# A nanobody against a DUF6318 protein

A single tryptophan sits in a loop at the binding site of our target, a DUF6318 family protein from Actinomyces bovis. Around it, helices, strands and loops supply a mixture of aromatic, aliphatic and polar side chains.

Target sequence, possibly one domain of the protein: MDDNTPQGAAKSAQYFLKLYTYAFATGDTSQLAAMSDDECVFCNSVIGNVKQVHDPGGWADHWDFEIESTRYGKPENGEDYLIIEFTLTNPGTLLYQADGTSKQTDAEANQTLRISLAYASGRWTVRGGGNVK

Starting nanobody: QVQLVETGGGLVQAGGSLRLSCAASGSTFDINDMGWFRQAPGKEREFVATITWFPGITYYADSVKGRFTISRDNGKNMVYLQMHSLKPEDTAIYYCAAALYPARGRAEKYDYWGQGTQVTVSS

The two are predicted to dock like this:
Amino acid sequence: MDDNTPQGAAKSAQYFLKLYTYAFATGDTSQLAAMSDDECVFCNSVIGNVKQVHDPGGWADHWDFEIESTRYGKPENGEDYLIIEFTLTNPGTLLYQADGTSKQTDAEANQTLRISLAYASGRWTVRGGGNVK
Amino acid sequence: QVQLVETGGGLVQAGGSLRLSCAASGSTFDINDMGWFRQAPGKEREFVATITWFPGITYYADSVKGRFTISRDNGKNMVYLQMHSLKPEDTAIYYCAAALYPARGRAEKYDYWGQGTQVTVSS
């Protein structure tokens, strides 16, 4: 994933999604944050959501995004970052509260997630992301 | 700029059901938190329900728990409020709201607001 290639960027984006779900399961956002640009709105929002679950004593069961296809792209404005688009299913998970109660979240199929990454200092850093319609 | 448009309001008998929809358009790419607020005549605006981006964390006001369900279709930039067992006290203008960062029903944290849709529950 550390190769300065589209394939390296795609593997880095996949790893970011694993750190995403890991953070919700464990409360440990350190690896997700280390892979994220400080000004990444998407990244910081995810970290904030993890803290909102974990600070009062909750957590999520482990889950994985189900990646069905991957596309590569470059930004239209000539900037030097790469865009990775996944078509995926979010199967949902169980969210636990501190009192031991749980709720199942909804599954969402046929979602297109876009992640933008920049290569610097021998690795890919996530600089943005979001859902594409 | 993000525009939010609510639909689905109307008049319904007590005990009935309604489904509200909110369509987001414009620069919606990085919106994280979406939700519903309501304001009854002569009262302050109050939080109803909110839902985050994946994995879809939901929060509800105590007055609506078990009766209302918030859901979201991220691919369509839609958020929904399914309302069951409606009471006259649920009569209000319902507003859709969106935030870039987790807001968890704290109104001052929401960046974008719809114009509202009226829900009237008759006895």

All structures and binding effects here are computed, and none should be taken as an experimental result. Residues are numbered sequentially along each chain, not by an antibody scheme.

The nanobody begins with CDR2 against the target's Tyr20, Phe24, Phe42, Trp63 and Phe65, while CDR1 and CDR3 meet the target helix bearing Ser45 and Asn49. Each step changes the nanobody and is compared with the running best, initially the starting design.

## Step 1: tyrosine 59 to aspartate

Tyrosine 59 to aspartate versus the running best: predicted binding is far weaker. Tyr59, in CDR2, only grazes the target's Gln52, yet the variant cannot be placed reliably on the target. So slight a contact does not explain the loss.

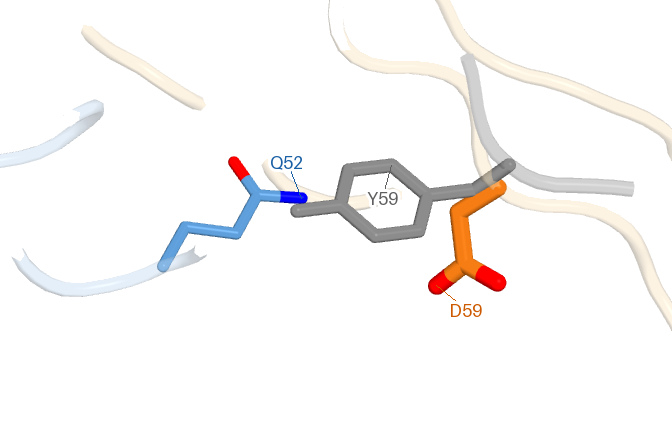
Tyrosine 59 to aspartate near Gln52, with the old side chain gray, the new one orange and target residues blue. Here and below, any dashes link polar atoms that lie close in one sampled model; some don't hold up in repeat predictions, and the text doesn't count them.

## Step 2: isoleucine 57 to tryptophan

Modeling suggests that, on changing isoleucine 57 to tryptophan, the binder loses affinity. Ile57, in CDR2, rests against the target's Phe24, Val53 and Leu95. Tryptophan gives up Val53 and reaches Trp63 and Thr105, but the pose shifts, and the binder's Asn32 and Thr52 both lose target Asn49. The larger ring seems to fit only at its neighbors' expense.

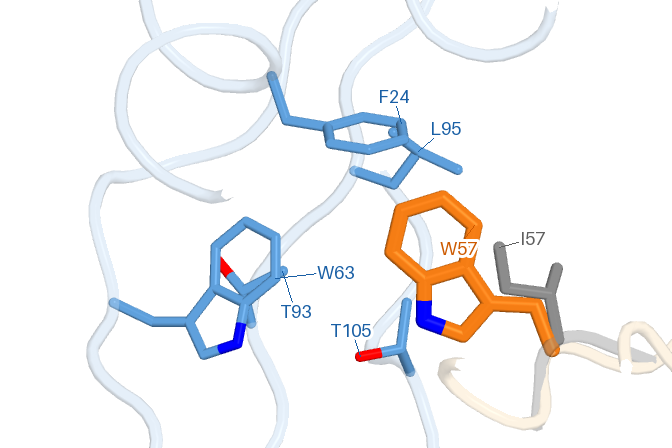
Isoleucine 57 to tryptophan among target Phe24, Trp63, Leu95 and Thr105, with the old binder laid onto the new pose.

## Step 3: asparagine 32 and isoleucine 57 to histidine

With asparagine 32 and isoleucine 57 both changed to histidine, predicted affinity declines sharply, and no dependable pose emerges. Asn32, in CDR1, touches target Ser45 and hydrogen bonds to Asn49, while Ile57 lies on a nonpolar patch. A polar ring might disturb either arrangement.

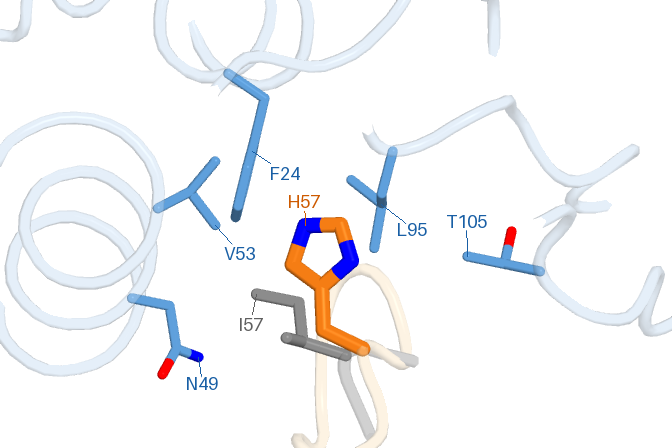
Isoleucine 57 to histidine near target Phe24, Val53 and Leu95, with the variant laid onto the earlier pose.

## Step 4: phenylalanine 54 to glutamine, leucine 100 to valine

Phenylalanine 54 to glutamine with leucine 100 to valine, versus the running best: about equivalent in the prediction. In CDR2, Phe54 lies against the target's Phe65, Asn90, Glu108 and Gln111. Glutamine loses Phe65 and Glu108 but hydrogen bonds to Asn90 and Gln111, perhaps compensating. Backbone hydrogen bonds survive from position 54 to target Tyr20 and from CDR3 position 100 to target Ser45. Neither change is kept.

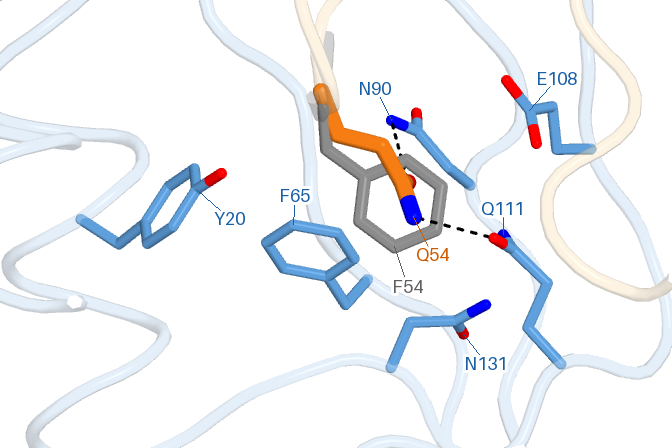
Phenylalanine 54 to glutamine among target Tyr20, Phe65, Asn90 and Gln111.

## Step 5: threonine 52 to aspartate, arginine 104 to glutamine

Modeling suggests that threonine 52 to aspartate with arginine 104 to glutamine costs much of the affinity, leaving the pose uncertain. Thr52, in CDR2, sits against target Asn49, and Arg104, in CDR3, just brushes Gln52. Burying a charge at 52 could be costly, but the two effects cannot be separated.

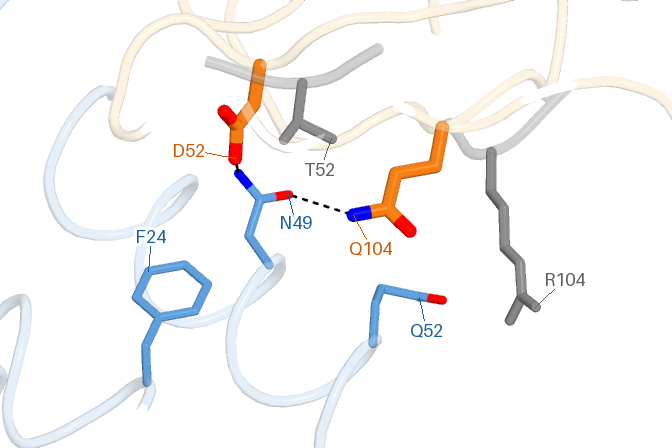
Threonine 52 to aspartate and arginine 104 to glutamine near target Phe24, Asn49 and Gln52.

## Step 6: glycine 56 to glutamate

For the glycine 56 to glutamate variant, computed affinity falls steeply. Gly56 hardly meets target Thr105, and the variant has no trustworthy pose. CDR2 may need glycine's backbone freedom here, or the new charge may be repelled by the target's Asp106 and Glu108.

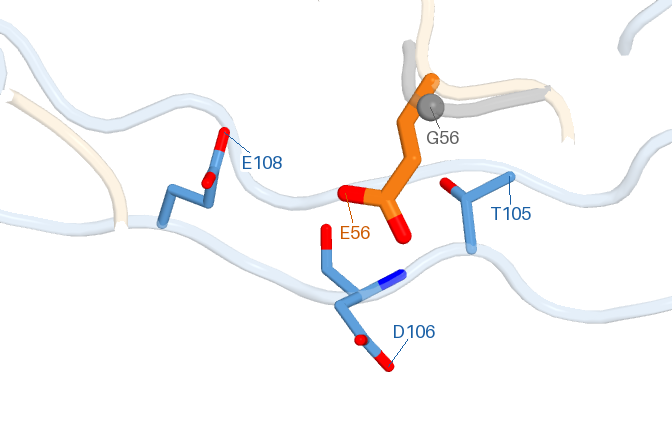
Glycine 56 to glutamate near target Thr105, Asp106 and Glu108, with the variant laid onto the earlier pose.

## Step 7: threonine 52 to isoleucine

Threonine 52 to isoleucine versus the running best: much weaker by prediction, with no reliable pose. Isoleucine keeps threonine's branching but is larger and lacks the hydroxyl. Together with step 5, this hints that the space beside target Asn49 suits a small, neutral, polar residue.

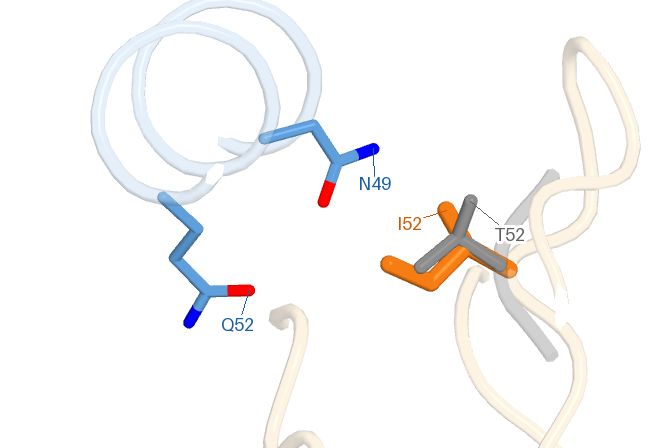
Threonine 52 to isoleucine beside target Asn49 and Gln52.

## Step 8: proline 102 to arginine, alanine 103 to lysine

Modeling suggests that, with proline 102 to arginine and alanine 103 to lysine, the binder loses a great deal of affinity. In CDR3, Pro102 nestles against the target's Ser45, Gly48 and Asn49, while Ala103 skims Gln52. The variant's placement is uncertain, and either long, charged side chain could be responsible.

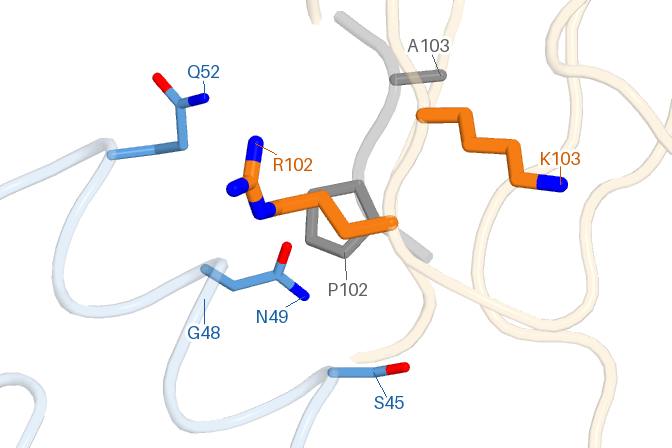
Proline 102 to arginine and alanine 103 to lysine along target Ser45, Gly48, Asn49 and Gln52.

## Step 9: proline 102 to tryptophan

For the proline 102 to tryptophan variant, expected affinity drops sharply, and the pose is unresolved. Target Gly48 has no side chain, so proline can lie close to the helix. Tryptophan probably cannot reproduce that fit.

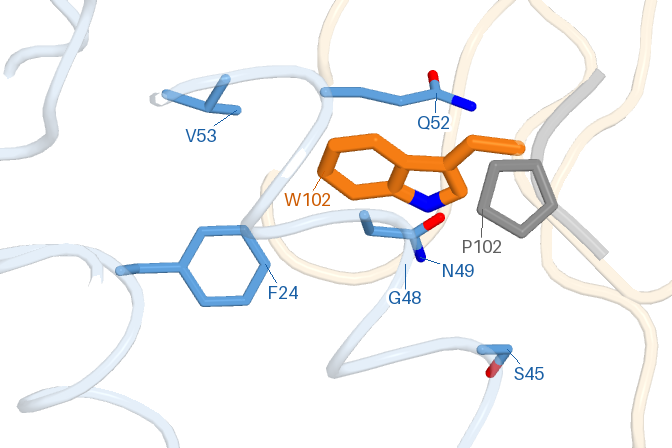
Proline 102 to tryptophan near target Ser45, Gly48, Asn49 and Val53.

## Step 10: tryptophan 53 to leucine

Tryptophan 53 to leucine versus the running best: roughly equivalent predicted binding. Trp53, in CDR2, touches the target's Tyr20, Phe42, Leu113 and Asn131. Leucine retains only Phe42, while the binder's Phe54 now leans on Tyr20, possibly making up some of the difference. The running best keeps tryptophan.

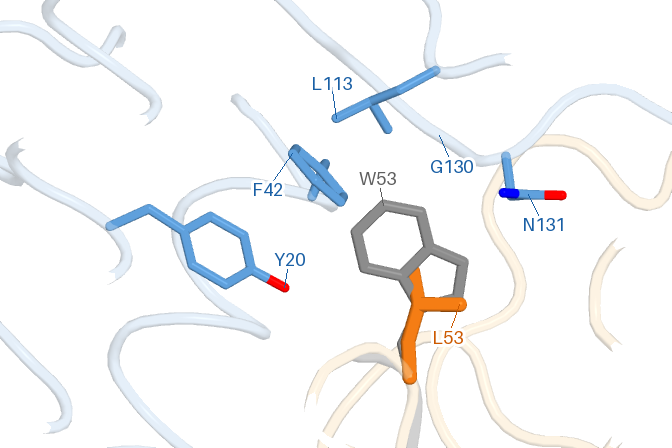
Tryptophan 53 to leucine among target Tyr20, Phe42, Leu113 and Asn131.

## Step 11: proline 102 to threonine

Modeling suggests that proline 102 to threonine greatly reduces affinity, with no credible pose. Threonine is small, so bulk alone cannot explain the losses here. Proline's ring may both fit the target helix and hold CDR3 in shape.

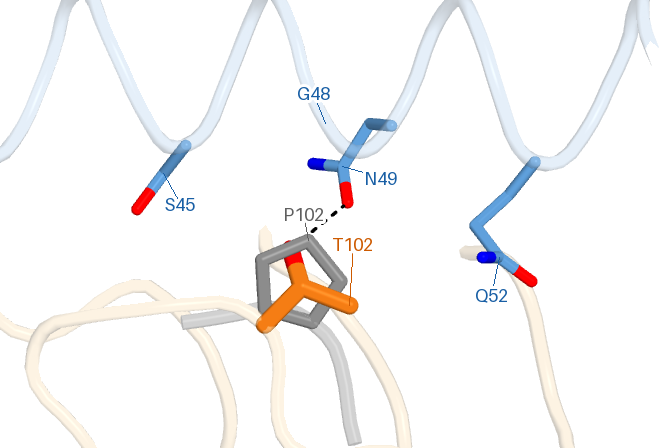
Proline 102 to threonine beside target Ser45, Gly48 and Asn49.

## Step 12: asparagine 32 to serine, proline 55 to glutamine

With asparagine 32 to serine and proline 55 to glutamine, predicted affinity declines severely, and the binder has no settled position. Serine may be too short to reach target Asn49. Pro55, in CDR2, lies against the target's Phe24 and Trp63, an aromatic surface that glutamine may suit poorly. Either change could account for the result.

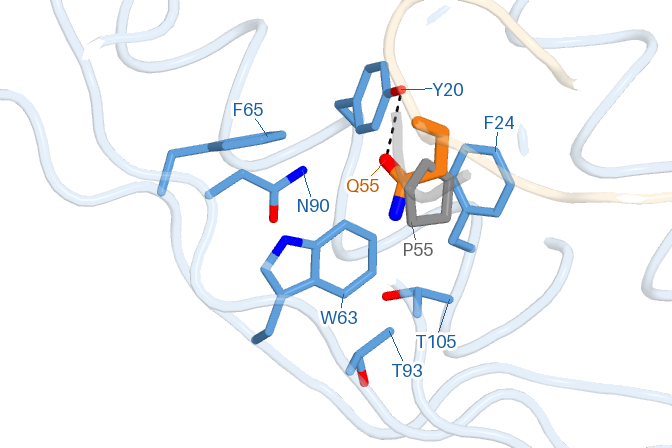
Proline 55 to glutamine near target Phe24, Trp63 and Thr105.

## Step 13: aspartate 30 to alanine, phenylalanine 54 to tryptophan

Aspartate 30 to alanine with phenylalanine 54 to tryptophan, versus the running best: predicted to be stronger. In CDR1, Asp30 holds a charge against nonpolar target Val41, which alanine only grazes. Trp54 keeps the backbone bond to target Tyr20 and the contacts with Phe65, Asn90 and Gln111, while adding Leu88 and a hydrogen bond to Glu108.

Removing the charge and enlarging the ring are both plausible benefits, but neither is tested alone. Both changes enter the running best.

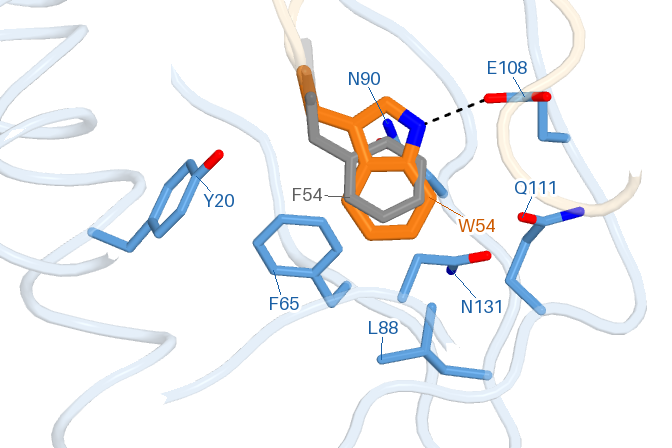
Phenylalanine 54 to tryptophan among target Tyr20, Phe65, Leu88, Asn90, Glu108 and Gln111.

## Step 14: tryptophan 54 to arginine, proline 55 to phenylalanine

Modeling suggests that tryptophan 54 to arginine with proline 55 to phenylalanine weakens binding greatly, leaving no reliable pose. Arginine brings charge to a partly nonpolar pocket, and phenylalanine replaces the compact proline against the target's Phe24, Trp63 and Leu95. Both variants lacking Pro55 fare badly, though each carries another change.

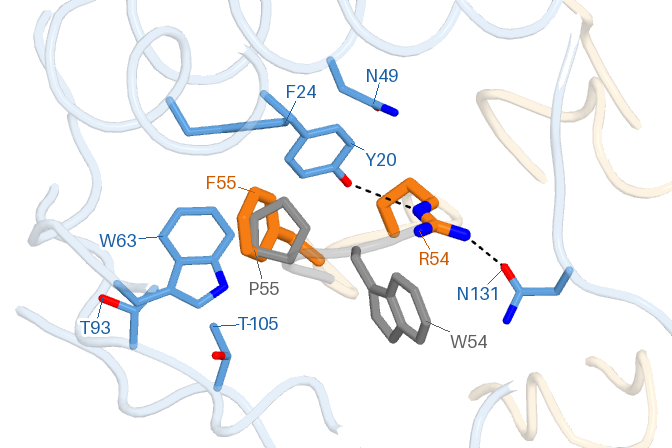
Tryptophan 54 to arginine and proline 55 to phenylalanine near target Tyr20, Phe24 and Trp63.

## Step 15: isoleucine 57 to threonine, arginine 104 to lysine

With isoleucine 57 to threonine and arginine 104 to lysine, computed affinity declines steeply, and the pose is in doubt. In the running best, Ile57 touches the target's Asn49 and Val53, and Arg104 hydrogen bonds to Gln52. Threonine offers less nonpolar surface and lysine has different hydrogen-bonding geometry, so either may matter.

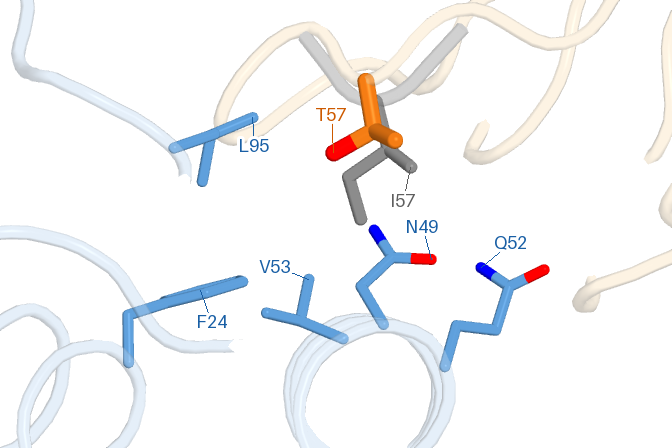
Isoleucine 57 to threonine near target Asn49 and Val53, with the variant laid onto the earlier pose.

## Step 16: proline 102 to phenylalanine

Proline 102 to phenylalanine versus the running best: weaker predicted binding. Proline here spans the target's Ser45, Gly48, Asn49 and Gln52, whereas phenylalanine keeps only Gln52. The loss is milder than with the earlier replacements, but again points to proline's close fit.

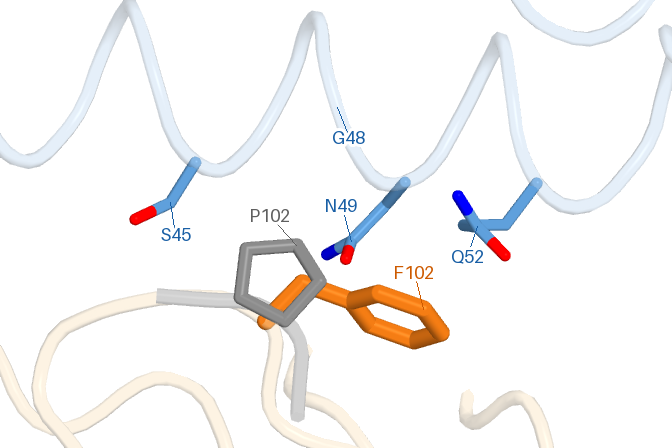
Proline 102 to phenylalanine beside target Ser45, Gly48, Asn49 and Gln52.

## Step 17: alanine 30 to phenylalanine

Modeling suggests that, on changing alanine 30 to phenylalanine, the binder gains affinity. Alanine scarcely reaches the target's Val41 and Gly129, but the ring settles against Val41, Phe42, Ser45 and Gly130, apparently filling a largely nonpolar hollow.

Elsewhere, the binder's Phe29 trades target Arg114, Gly129 and Gly130 for Lys133. Its Trp54 reaches target Leu113, and its Tyr59 hydrogen bonds to target Gln52. The change is kept.

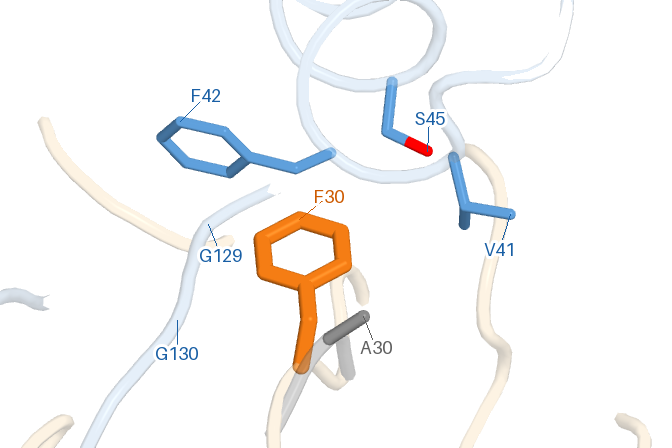
Alanine 30 to phenylalanine among target Val41, Phe42, Ser45 and Gly130.

## The resulting design

The best design overall differs from the start by aspartate 30 to phenylalanine and phenylalanine 54 to tryptophan. It is predicted to bind far more strongly, with a confidently modeled interface.

Final nanobody: QVQLVETGGGLVQAGGSLRLSCAASGSTFFINDMGWFRQAPGKEREFVATITWWPGITYYADSVKGRFTISRDNGKNMVYLQMHSLKPEDTAIYYCAAALYPARGRAEKYDYWGQGTQVTVSS

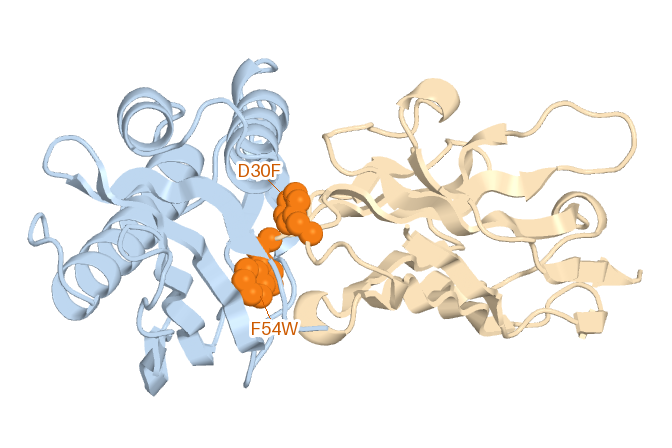
The final complex, with the target pale blue, the binder pale orange and side chains that differ from the start as orange spheres.

## What this target wants from a binder

The predictions favor an aromatic ring at binder position 30, over the target's Val41 and Phe42. They also favor a design with tryptophan at 54, where it can meet nonpolar target Phe65 and Leu88 while bonding to Glu108, although its separate contribution is unknown. Binder position 53 accepts either tryptophan or leucine against target Phe42.

Around target Asn49, the predictions favor keeping the binder's small, polar Thr52, compact Pro102 and aliphatic Ile57. Its Gly56 and Tyr59 are also best retained, despite their slight initial contacts. The case for binder Asn32, Pro55 against target Trp63, and Arg104 is less certain, resting on paired changes.

The changes to avoid, by these predictions, are acidic residues at binder positions 56 and 59, extra bulk at 52 or 57, and replacement of Pro102.